The target is a DUF4402 domain-containing protein from a marine sediment metagenome, possibly a single domain of it: MSDKRELGERPSFPVASTAFAQLSFPNGATGATLIDTATLNINGVIEQIEIEISTFTDGAKTMTINIASAQNANLFNEGSLADATTHLKQALSFKNSADADFNPALVDGALTLTGTISGDPGASGGTVDVTIFYR

The starting binder is a 121-residue nanobody: QVQLQESGGGLVQAGGSLRLSCAASGTLSNILLYGWYRQAPGKEREFVAAILWTGDTDYADSVKGRFTISRDNAKNTVYLQMNSLKPEDTAVYYCAVTILLFRKPGPTTYWGQGTQVTVSS

Predicted complex (target, then binder):
């Protein structure tokens, strides 16, 4: 389990907490290796999700990111995310309804993060860094 | 749990076509992909094709341009259309489904019993 306490050791100003996971995809990814998963533990309301995707040798390949809880299989679900890009996704509470990327959710416990790459990323493989900001 | 039933195998002449079907039943949730694999006598099981829940498809190099994977979501059924068949395509073909189970590390794959495909020269 990643260390969730990193942000809790700061001065008394209120700040969002973060949870982080990295997904990895090998050179030659095919079949089951097109998918990687991680577990995140969050107690609070998710406000923002940052998805940083490494540069693929085959830049035509894209990522799909799903985040699920025991009660909601599609708490977050976004496809066609380009490589070599940091994708910032914001909850309704940070934007008006027309600009929101997902509805905020109160999360109590384990989330499953699933990444699916659309095909072989090529020689350098691929990584996806997901940071969830919550309060 | 999950059960998979393959059908559509048989004997065909080289250059011919077959269409395999695989019907999935049971507790089907959070499906990540369906796949087809094959195993020839004395060889290891090898990847043939996959269709992801997004609709994206992936193929082994040896079958690209000849085989097409598709699915019918309403019937929970995946298909493999095999054209321009060659004697080296002779194998038992297995359907697989990969699902994500909460509170269990990593995806879980369920397998069918297999269907024989024989391509005569």
């Amino acid at each position: 389990m990643s260390d969730k306490r990193e942000l809790g050791e700061r001065p008394s100003f209120p700040v969002a907490s973060t949870a982080f996971a990295q997904l990895s995809f090998p050179n030659g990814a095919t079949g089951a290796t097109l998918i990687d998963t991680a577990t995140l533990n969050i107690n609070g309301v998710i406000e923002q999700i940052e998805i940083e995707i490494s540069t693929f040798t085959d830049g035509a390949k894209t990522m799909t990111i799903n985040i699920a809880s025991a009660q909601n299989a599609n708490l977050f679900n976004e496809g066609s995310l380009a490589d070599a890009t940091t994708h910032l996704k914001q909850a309704l509470s940070f934007k008006n309804s027309a600009d929101a990327d997902f509805n905020p959710a109160l999360v109590d416990g384990a989330l499953t993060l699933t990444g699916t790459i659309s095909g072989d990323p090529g020689a350098s493989g691929g990584t996806v860094d997901v940071t969830i900001f919550y309060r | 749990q999950v059960q998979l039933q393959e059908s559509g195998g048989g004997l065909v002449q080289a250059g011919g076509s077959l269409r395999l079907s695989c019907a999935a039943s049971g507790t089907l949730s959070n499906i990540l992909l369906y796949g087809w694999y094959r195993q020839a006598p004395g060889k290891e099981r090898e990847f043939v094709a996959a269709i992801l829940w997004t609709g994206d498809t992936d193929y082994a190099d040896s079958v690209k341009g000849r085989f097409t994977i598709s699915r019918d979501n309403a019937k929970n059924t995946v298909y493999l259309q095999m054209n321009s068949l060659k004697p080296e395509d002779t194998a038992v073909y297995y359907c697989a489904v990969t699902i994500l189970l909460f509170r269990k590390p990593g995806p879980t794959t369920y397998w069918g019993q297999g269907t024989q495909v024989t391509v005569s020269s």

Residues are numbered sequentially along each chain, not by an antibody scheme. The site on the target includes helical Ala32 and Leu34, strand residues such as Ile35, Thr37, Thr64, Ala68, Ala110, Thr112 and Thr116, and loop residues such as Thr30, Gly31, Ala73 and Ser118. This surface is uncharged and rich in threonine and alanine.

Every structure and binding effect here comes from evaluating computer-modelled interfaces, not from measurement. Each candidate is made from the incumbent, the best design so far, and compared with it. The starting nanobody, which has no reliable modelled pose, is the first incumbent.

## Candidate 1: position 56

Asp56Asn, in the binder's CDR2, ranks worse than the starting design. The substitution removes a negative charge while keeping nearly the same shape. Neither version settles into a dependable pose, so there are no contacts to explain the difference. Asp56 stays.

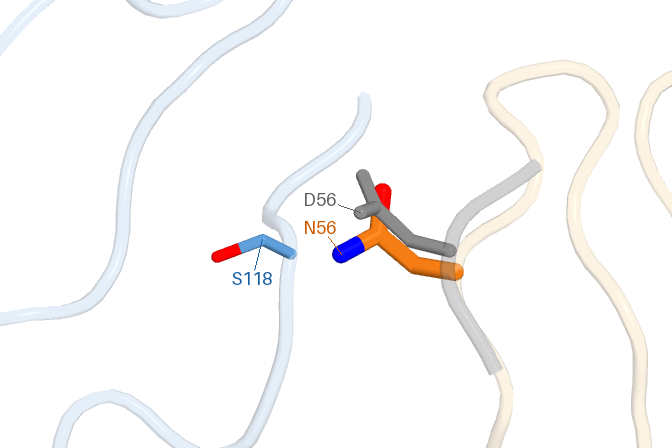
Asp56Asn near target Ser118, with the old side chain in gray, the new one in orange and target residues in blue, as in all the close-ups. Here and below, any dashes link polar atoms that lie close in one sampled model; some don't hold up in repeat predictions, and the text doesn't count them.

## Candidate 2: position 100

Leu100Lys, in CDR3, is predicted to diminish binding. A branched hydrocarbon becomes a flexible, positively charged chain, which is generally costly to bury. The pose is uncertain before and after, so that explanation cannot be checked. The starting design remains the incumbent.

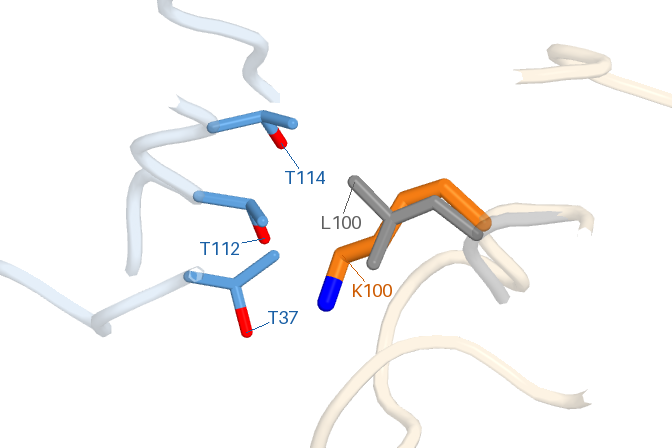
Leu100Lys with target Thr37, Thr112 and Thr114.

## Candidate 3: positions 102 and 105

Phe102Leu + Pro105His, both in CDR3, ranks higher, and a credible pose emerges. The binder's new Leu102 brushes target Ala68, Ser69, Ala70 and Thr112, while His105 has no persistent partner.

Leucine may fit these small residues more easily than a rigid aromatic ring does, and removing proline may free the loop's backbone. This comparison cannot separate the two effects. Both substitutions pass into the new incumbent.

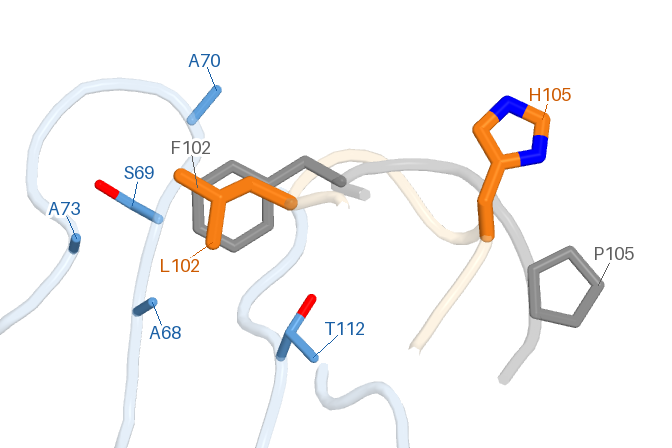
Phe102Leu + Pro105His with target Ala68, Ser69, Ala70, Ala73 and Thr112.

## Candidate 4: positions 52 and 54

With Leu52Phe + Thr54Tyr in CDR2, the design ranks far lower. In the incumbent, binder Leu52 rests against target Leu34, and binder Thr54 against target Thr64. With aromatic rings at both positions, the model no longer places the nanobody reliably. Crowding of a close fit is a plausible cause, though either ring could be responsible. The pair is discarded.

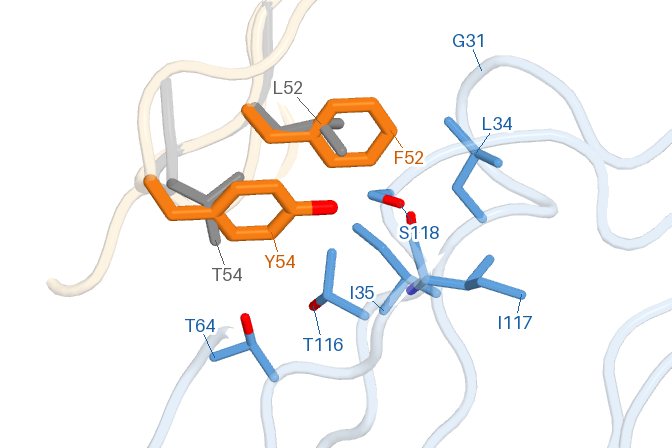
Leu52Phe + Thr54Tyr laid onto the earlier design's pose, with target residues including Leu34, Thr64 and Thr116.

## Candidate 5: positions 98 and 101

Thr98Ile + Leu101Asp, in CDR3, is predicted to boost binding greatly. Thr98 has no lasting contact with the target, whereas Ile98 packs against target Ala32. Position 101 stays clear of the target as either leucine or aspartate. Elsewhere, binder Leu33 now meets target Gly31, and binder Leu102 settles onto target Ala68.

Isoleucine keeps threonine's branching but offers more nonpolar surface, a sensible match for an alanine methyl group. Aspartate may suit a position facing water better than leucine does. The new contact points toward Ile98, but the gain belongs to the pair, and both are carried forward.

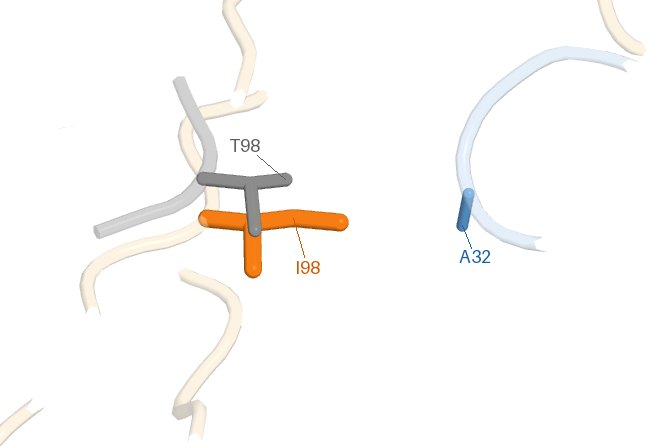
Thr98Ile with target Ala32.

## Candidate 6: position 100

Leu100Tyr ranks far worse than the incumbent. Binder Leu100 lies against target Thr112. Tyrosine keeps that contact, extends to target Thr37 and forms a hydrogen bond with target Thr39. Meanwhile, binder Leu102 loses its packing on Ala68, and binder Pro107 loses its packing on Thr37.

The larger ring appears to make its own contacts at the expense of its CDR3 neighbours, which shows why a new hydrogen bond must be judged alongside the whole loop. Leu100 is retained.

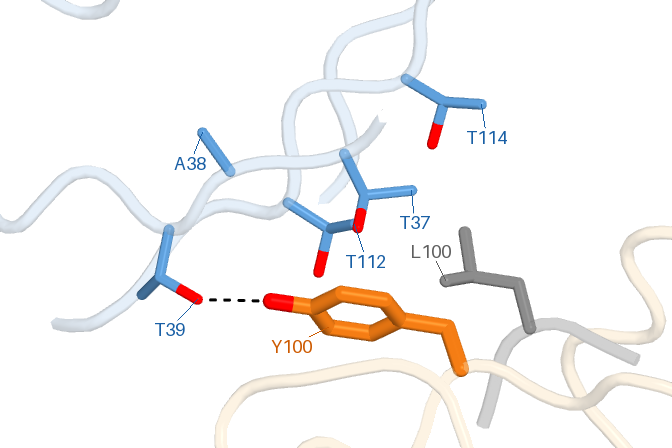
Leu100Tyr with target Thr37, Ala38, Thr39, Thr112 and Thr114.

## Candidate 7: position 53

Trp53His, in CDR2, is predicted to boost binding. The binder's tryptophan packs against target Thr64 and hydrogen-bonds to target Thr116. Histidine gives up Thr64 but keeps the hydrogen bond and also packs against Thr116.

The smaller ring still offers a nitrogen to the threonine, and it may nestle more closely against that partner. His53 joins the incumbent.

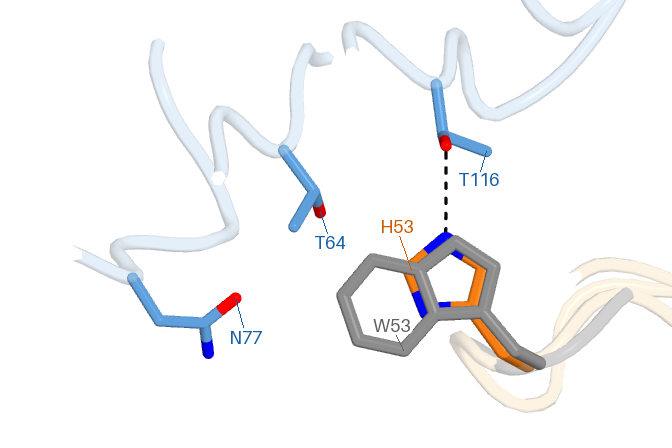
Trp53His with target Thr64, Asn77 and Thr116.

## Candidate 8: position 103

Arg103Glu, in CDR3, leaves the ranking essentially unchanged. Neither side chain makes a sustained contact with the target, which probably explains why even a charge reversal matters so little. With no gain, the incumbent keeps Arg103.

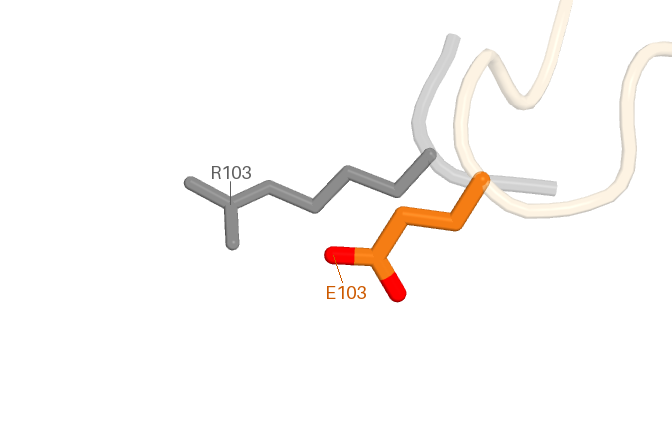
Arg103Glu, with no target residue close enough to be drawn.

## Candidate 9: position 32

Leu32Val, in CDR1, is predicted to diminish binding sharply. Binder Leu32 packs against target Ile35. Valine touches Ile35 as well as Thr116, but the whole pose shifts. Binder Leu33 leaves target Gly31, Leu52 trades target Leu34 for Ser118, and the His53 hydrogen bond moves from Thr116 to Thr64. Binder Asn30 gains a hydrogen bond to target Asn74.

One reading is that the shorter side chain reaches Ile35 only when the nanobody moves, upsetting better contacts elsewhere. Leu32 stays.

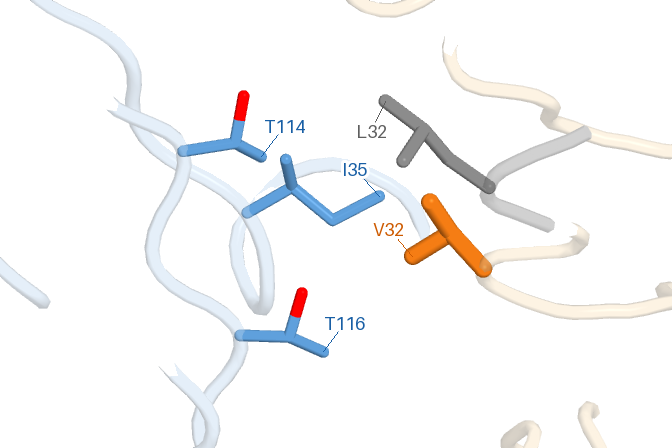
Leu32Val with target Ile35, Thr114 and Thr116.

## Candidate 10: positions 58 and 105

Asp58Asn + His105Leu, spanning CDR2 and CDR3, ranks lower. Binder Asp58 hydrogen-bonds to target Thr30 and the backbone of Gly31, and packs against Thr30 and Leu34. Asparagine keeps only the Leu34 contact. Binder His105, which in this incumbent packs against target Ala110 and hydrogen-bonds to Thr112, becomes a leucine with no stable partner. Binder Leu52 gains target Ser118, while Thr54 loses Thr116.

An amide is a weaker hydrogen-bond acceptor than a carboxylate, and a leucine side chain cannot form such bonds at all. Either loss could account for the result, and neither substitution is kept.

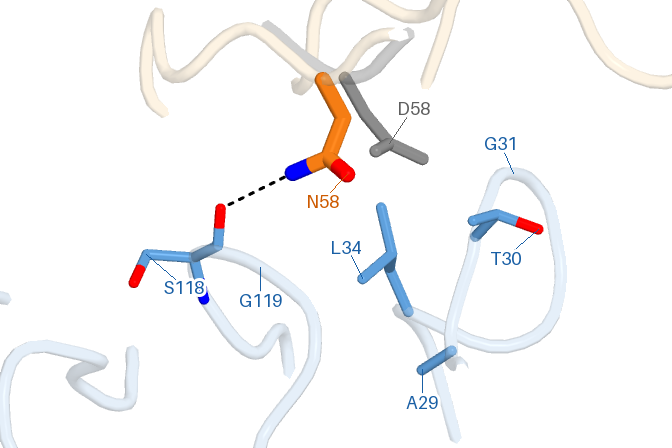
Asp58Asn with target residues including Thr30, Gly31 and Leu34.

## Candidate 11: positions 58 and 102

Asp58Pro + Leu102Ile ranks much worse. Proline at binder position 58 still touches target Leu34 but loses the bonding to Thr30 and Gly31. In CDR3, Leu102 packs against target Ala68 and Ala73, whereas isoleucine lies against Ser69 and Ala70. Binder His105 also loses its hold on Ala110 and Thr112.

Proline has no polar side-chain group, and isoleucine branches closer to the backbone than leucine, which may reposition the loop. Their shares of the decline are unknown. The incumbent stands.

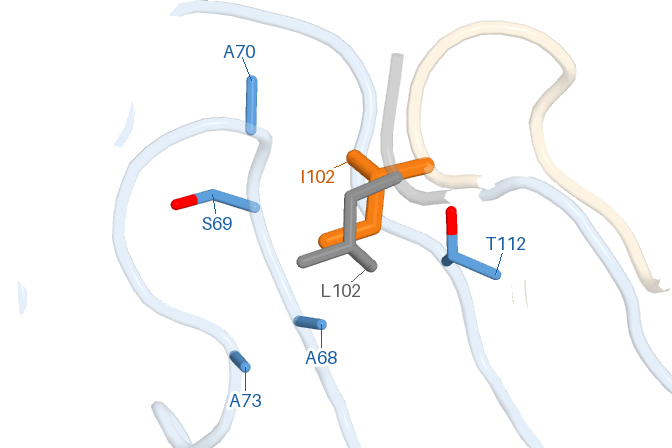
Leu102Ile with target Ala68, Ser69, Ala70, Ala73 and Thr112.

## Candidate 12: position 102

Leu102Phe, which restores the starting residue, is predicted to diminish binding substantially. The ring keeps target Ala73 but loses Ala68, and binder His105 again parts from Ala110 and Thr112.

This single substitution isolates a preference for leucine over phenylalanine, at least in the current background. Leucine's shape seems to let it sit among the target's alanines while leaving His105 within reach of its partners. Leu102 is kept.

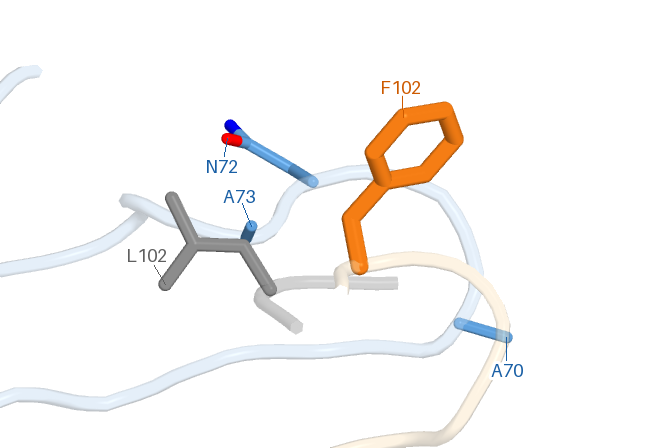
Leu102Phe, with the old binder laid onto the new pose, beside target Ala70, Asn72 and Ala73.

## Candidate 13: positions 98 and 102

For Ile98Arg + Leu102His, the design ranks far lower. In the incumbent, these CDR3 residues cover target alanines: Ile98 lies on Ala32, and Leu102 on Ala68 and Ala73. With the replacements, no trustworthy pose remains. Methyl groups offer little to a charged arginine or a polar histidine, so a mismatch at either position is plausible. Both substitutions are dropped.

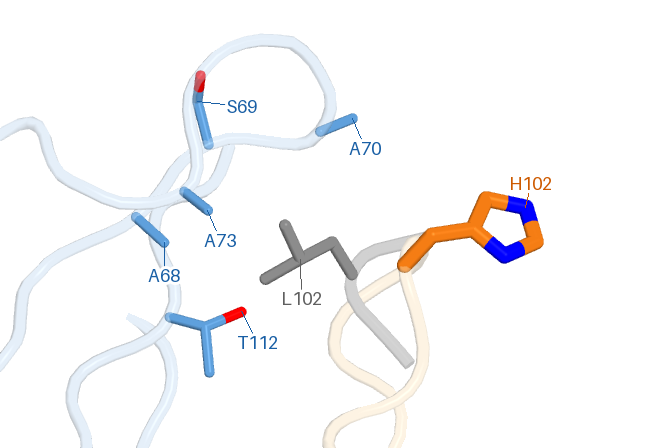
Leu102His laid onto the earlier design's pose, with target Ala68, Ser69, Ala70, Ala73 and Thr112.

## Candidate 14: position 58

Asp58Leu is predicted to diminish binding severely. Leucine resembles aspartate in outline but cannot reproduce its hydrogen bonds to target Thr30 and the Gly31 backbone, and the pose becomes unreliable.

Unlike the earlier changes at this position, this one comes alone, so it shows directly that the prediction depends on Asp58. Together with the asparagine and proline variants, it suggests that the carboxylate anchors CDR2 to this target loop. Asp58 stays.

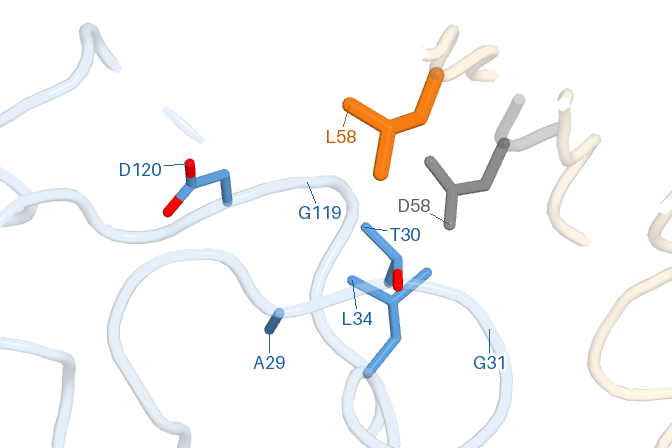
Asp58Leu with target residues including Thr30, Gly31 and Leu34.

## Candidate 15: positions 32 and 56

Leu32Ala + Asp56Ser ranks far worse. The incumbent's Leu32 meets target Ile35, and its Asp56 rests against target Ser118. Once both side chains are shortened, the model finds no convincing pose. Lost reach at position 32 would agree with the valine result, but the loss of Asp56 may contribute too. The incumbent is unchanged.

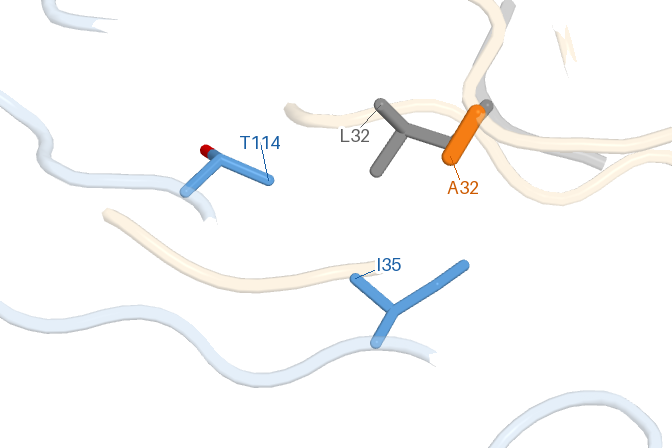
Leu32Ala with target Ile35 and Thr114.

## Candidate 16: positions 33 and 54

Leu33Ile + Thr54Val, in CDR1 and CDR2, ranks much lower, and the pose moves. Binder Leu33 packs against target Gly31 and Ile35, whereas isoleucine contacts Leu34, Ile35 and Thr116. Binder Thr54 packs against target Thr64 and Thr116, whereas valine only grazes Thr64 and Gly79.

The rearrangement spreads through the binder. His53 loses Thr116 entirely, and Leu52 moves from Leu34 to Thr116. Asp56 gains a hydrogen bond to target Thr62, and Ile98 gains packing on Ile35, evidently without making up the loss. Even substitutions that preserve size can apparently unseat this fit, and neither is adopted.

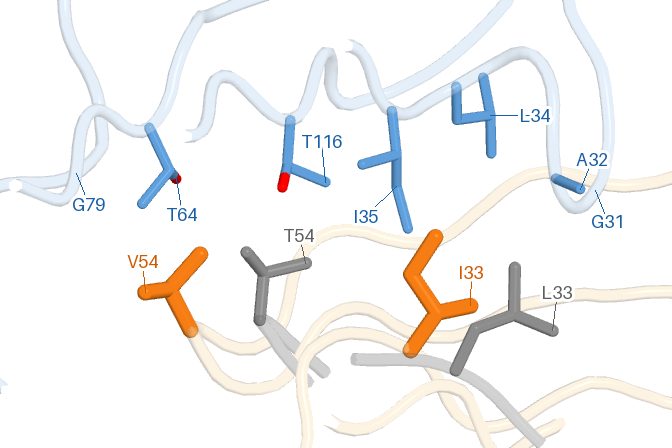
Leu33Ile + Thr54Val with target residues including Gly31, Leu34, Ile35, Thr64 and Thr116.

## Candidate 17: positions 32 and 107

Leu32Arg + Pro107Val ranks about level with the incumbent. Leu32's packing on target Ile35 gives way to light arginine contact with Ile35, Asn66 and Thr114. Pro107's packing on target Thr37 becomes a glancing valine contact with Ile35 and Thr37.

Elsewhere, binder Leu52 gains Thr116, Leu102 gains Thr112, and the His105 backbone hydrogen-bonds to Thr37. In exchange, His53 loses its bond to Thr116, Thr54 leaves Thr116, and Leu100 leaves Thr112. These changes may roughly cancel. Arginine's tolerance in this pair hints that length matters more than strict hydrophobicity at position 32. The incumbent is retained.

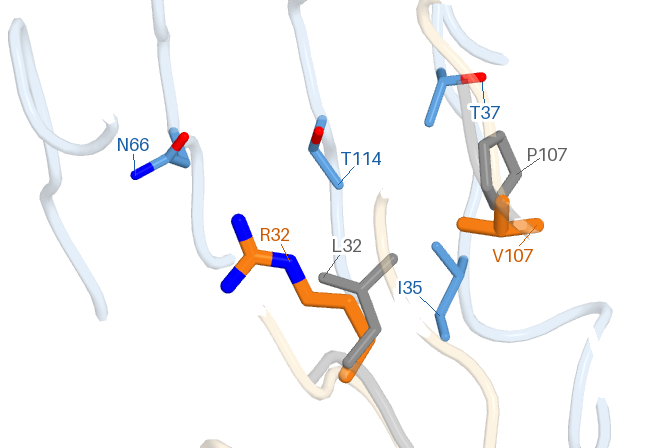
Leu32Arg + Pro107Val with target Ile35, Thr37, Asn66 and Thr114.

## Candidate 18: position 106

Gly106Ser, in CDR3, is predicted to boost binding. Glycine makes no regular contact, and serine only skims target Thr37. Next door, however, binder His105 now packs against target Thr112 as well as hydrogen-bonding to it. Serine allows fewer backbone conformations than glycine, so it may steady the loop and seat the histidine more closely. This candidate becomes the incumbent.

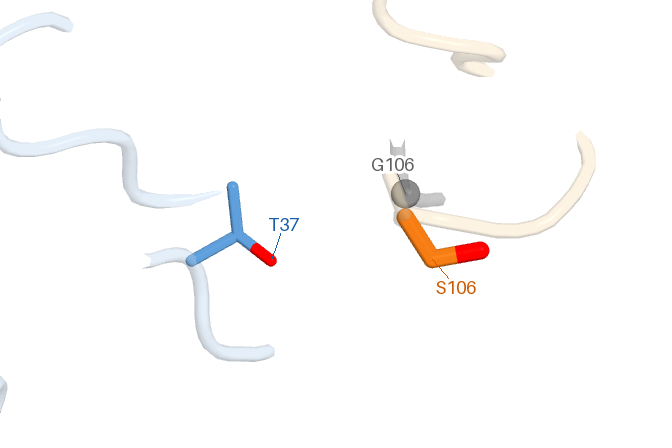
Gly106Ser with target Thr37.

## The final design

Candidate 18 is the best design overall. It carries Trp53His + Thr98Ile + Leu101Asp + Phe102Leu + Pro105His + Gly106Ser, ranks far better than the start and has a confidently modelled interface.

Its sequence is: QVQLQESGGGLVQAGGSLRLSCAASGTLSNILLYGWYRQAPGKEREFVAAILHTGDTDYADSVKGRFTISRDNAKNTVYLQMNSLKPEDTAVYYCAVIILDLRKHSPTTYWGQGTQVTVSS

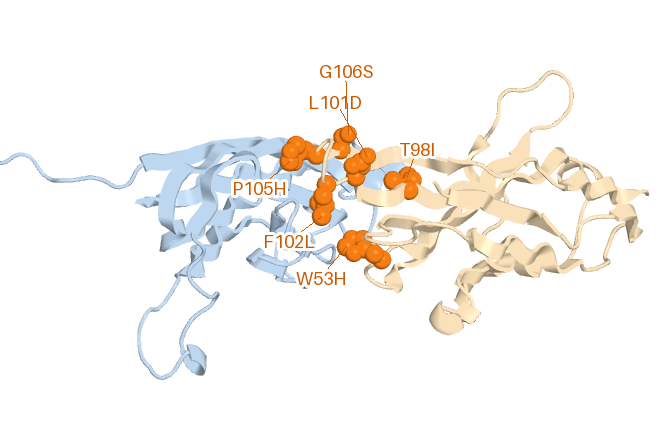
The whole final complex, with the target in pale blue, the binder in pale orange and side chains that differ from the start as orange spheres.

## What this target wants

The predictions favor aliphatic side chains of closely matched shape over the target's small nonpolar groups. In CDR3, these are Ile98 on Ala32, Leu100 on Thr112, and Leu102 on Ala68 and Ala73. Binder Leu32 and Leu33 cover target Ile35, Leu52 covers Leu34, and framework Phe47, never varied here, rests on Thr30 and Gly31.

Among the polar contacts, the models favor a carboxylate at binder position 58 for target Thr30 and the Gly31 backbone, and histidine at 53 for Thr116. His105 bonds to Thr112, though it is never tested alone, and serine is preferred to glycine beside it. Binder Thr54, Asp56 and Pro107 complete the interface at target Thr64 and Thr116, Ser118, and Thr37, respectively. Position 103 tolerates either charge.

The predictions argue against tyrosine or lysine at 100, phenylalanine at 102, shortening Leu32, and replacing Asp56 or Asp58. Paired substitutions add less specific warnings against aromatic bulk at 52 and 54, polar or charged groups at 98 and 102, and reshaping 33 and 54 together. Overall, the models favor changes that leave neighbouring contacts in place over those that add a contact by displacing others.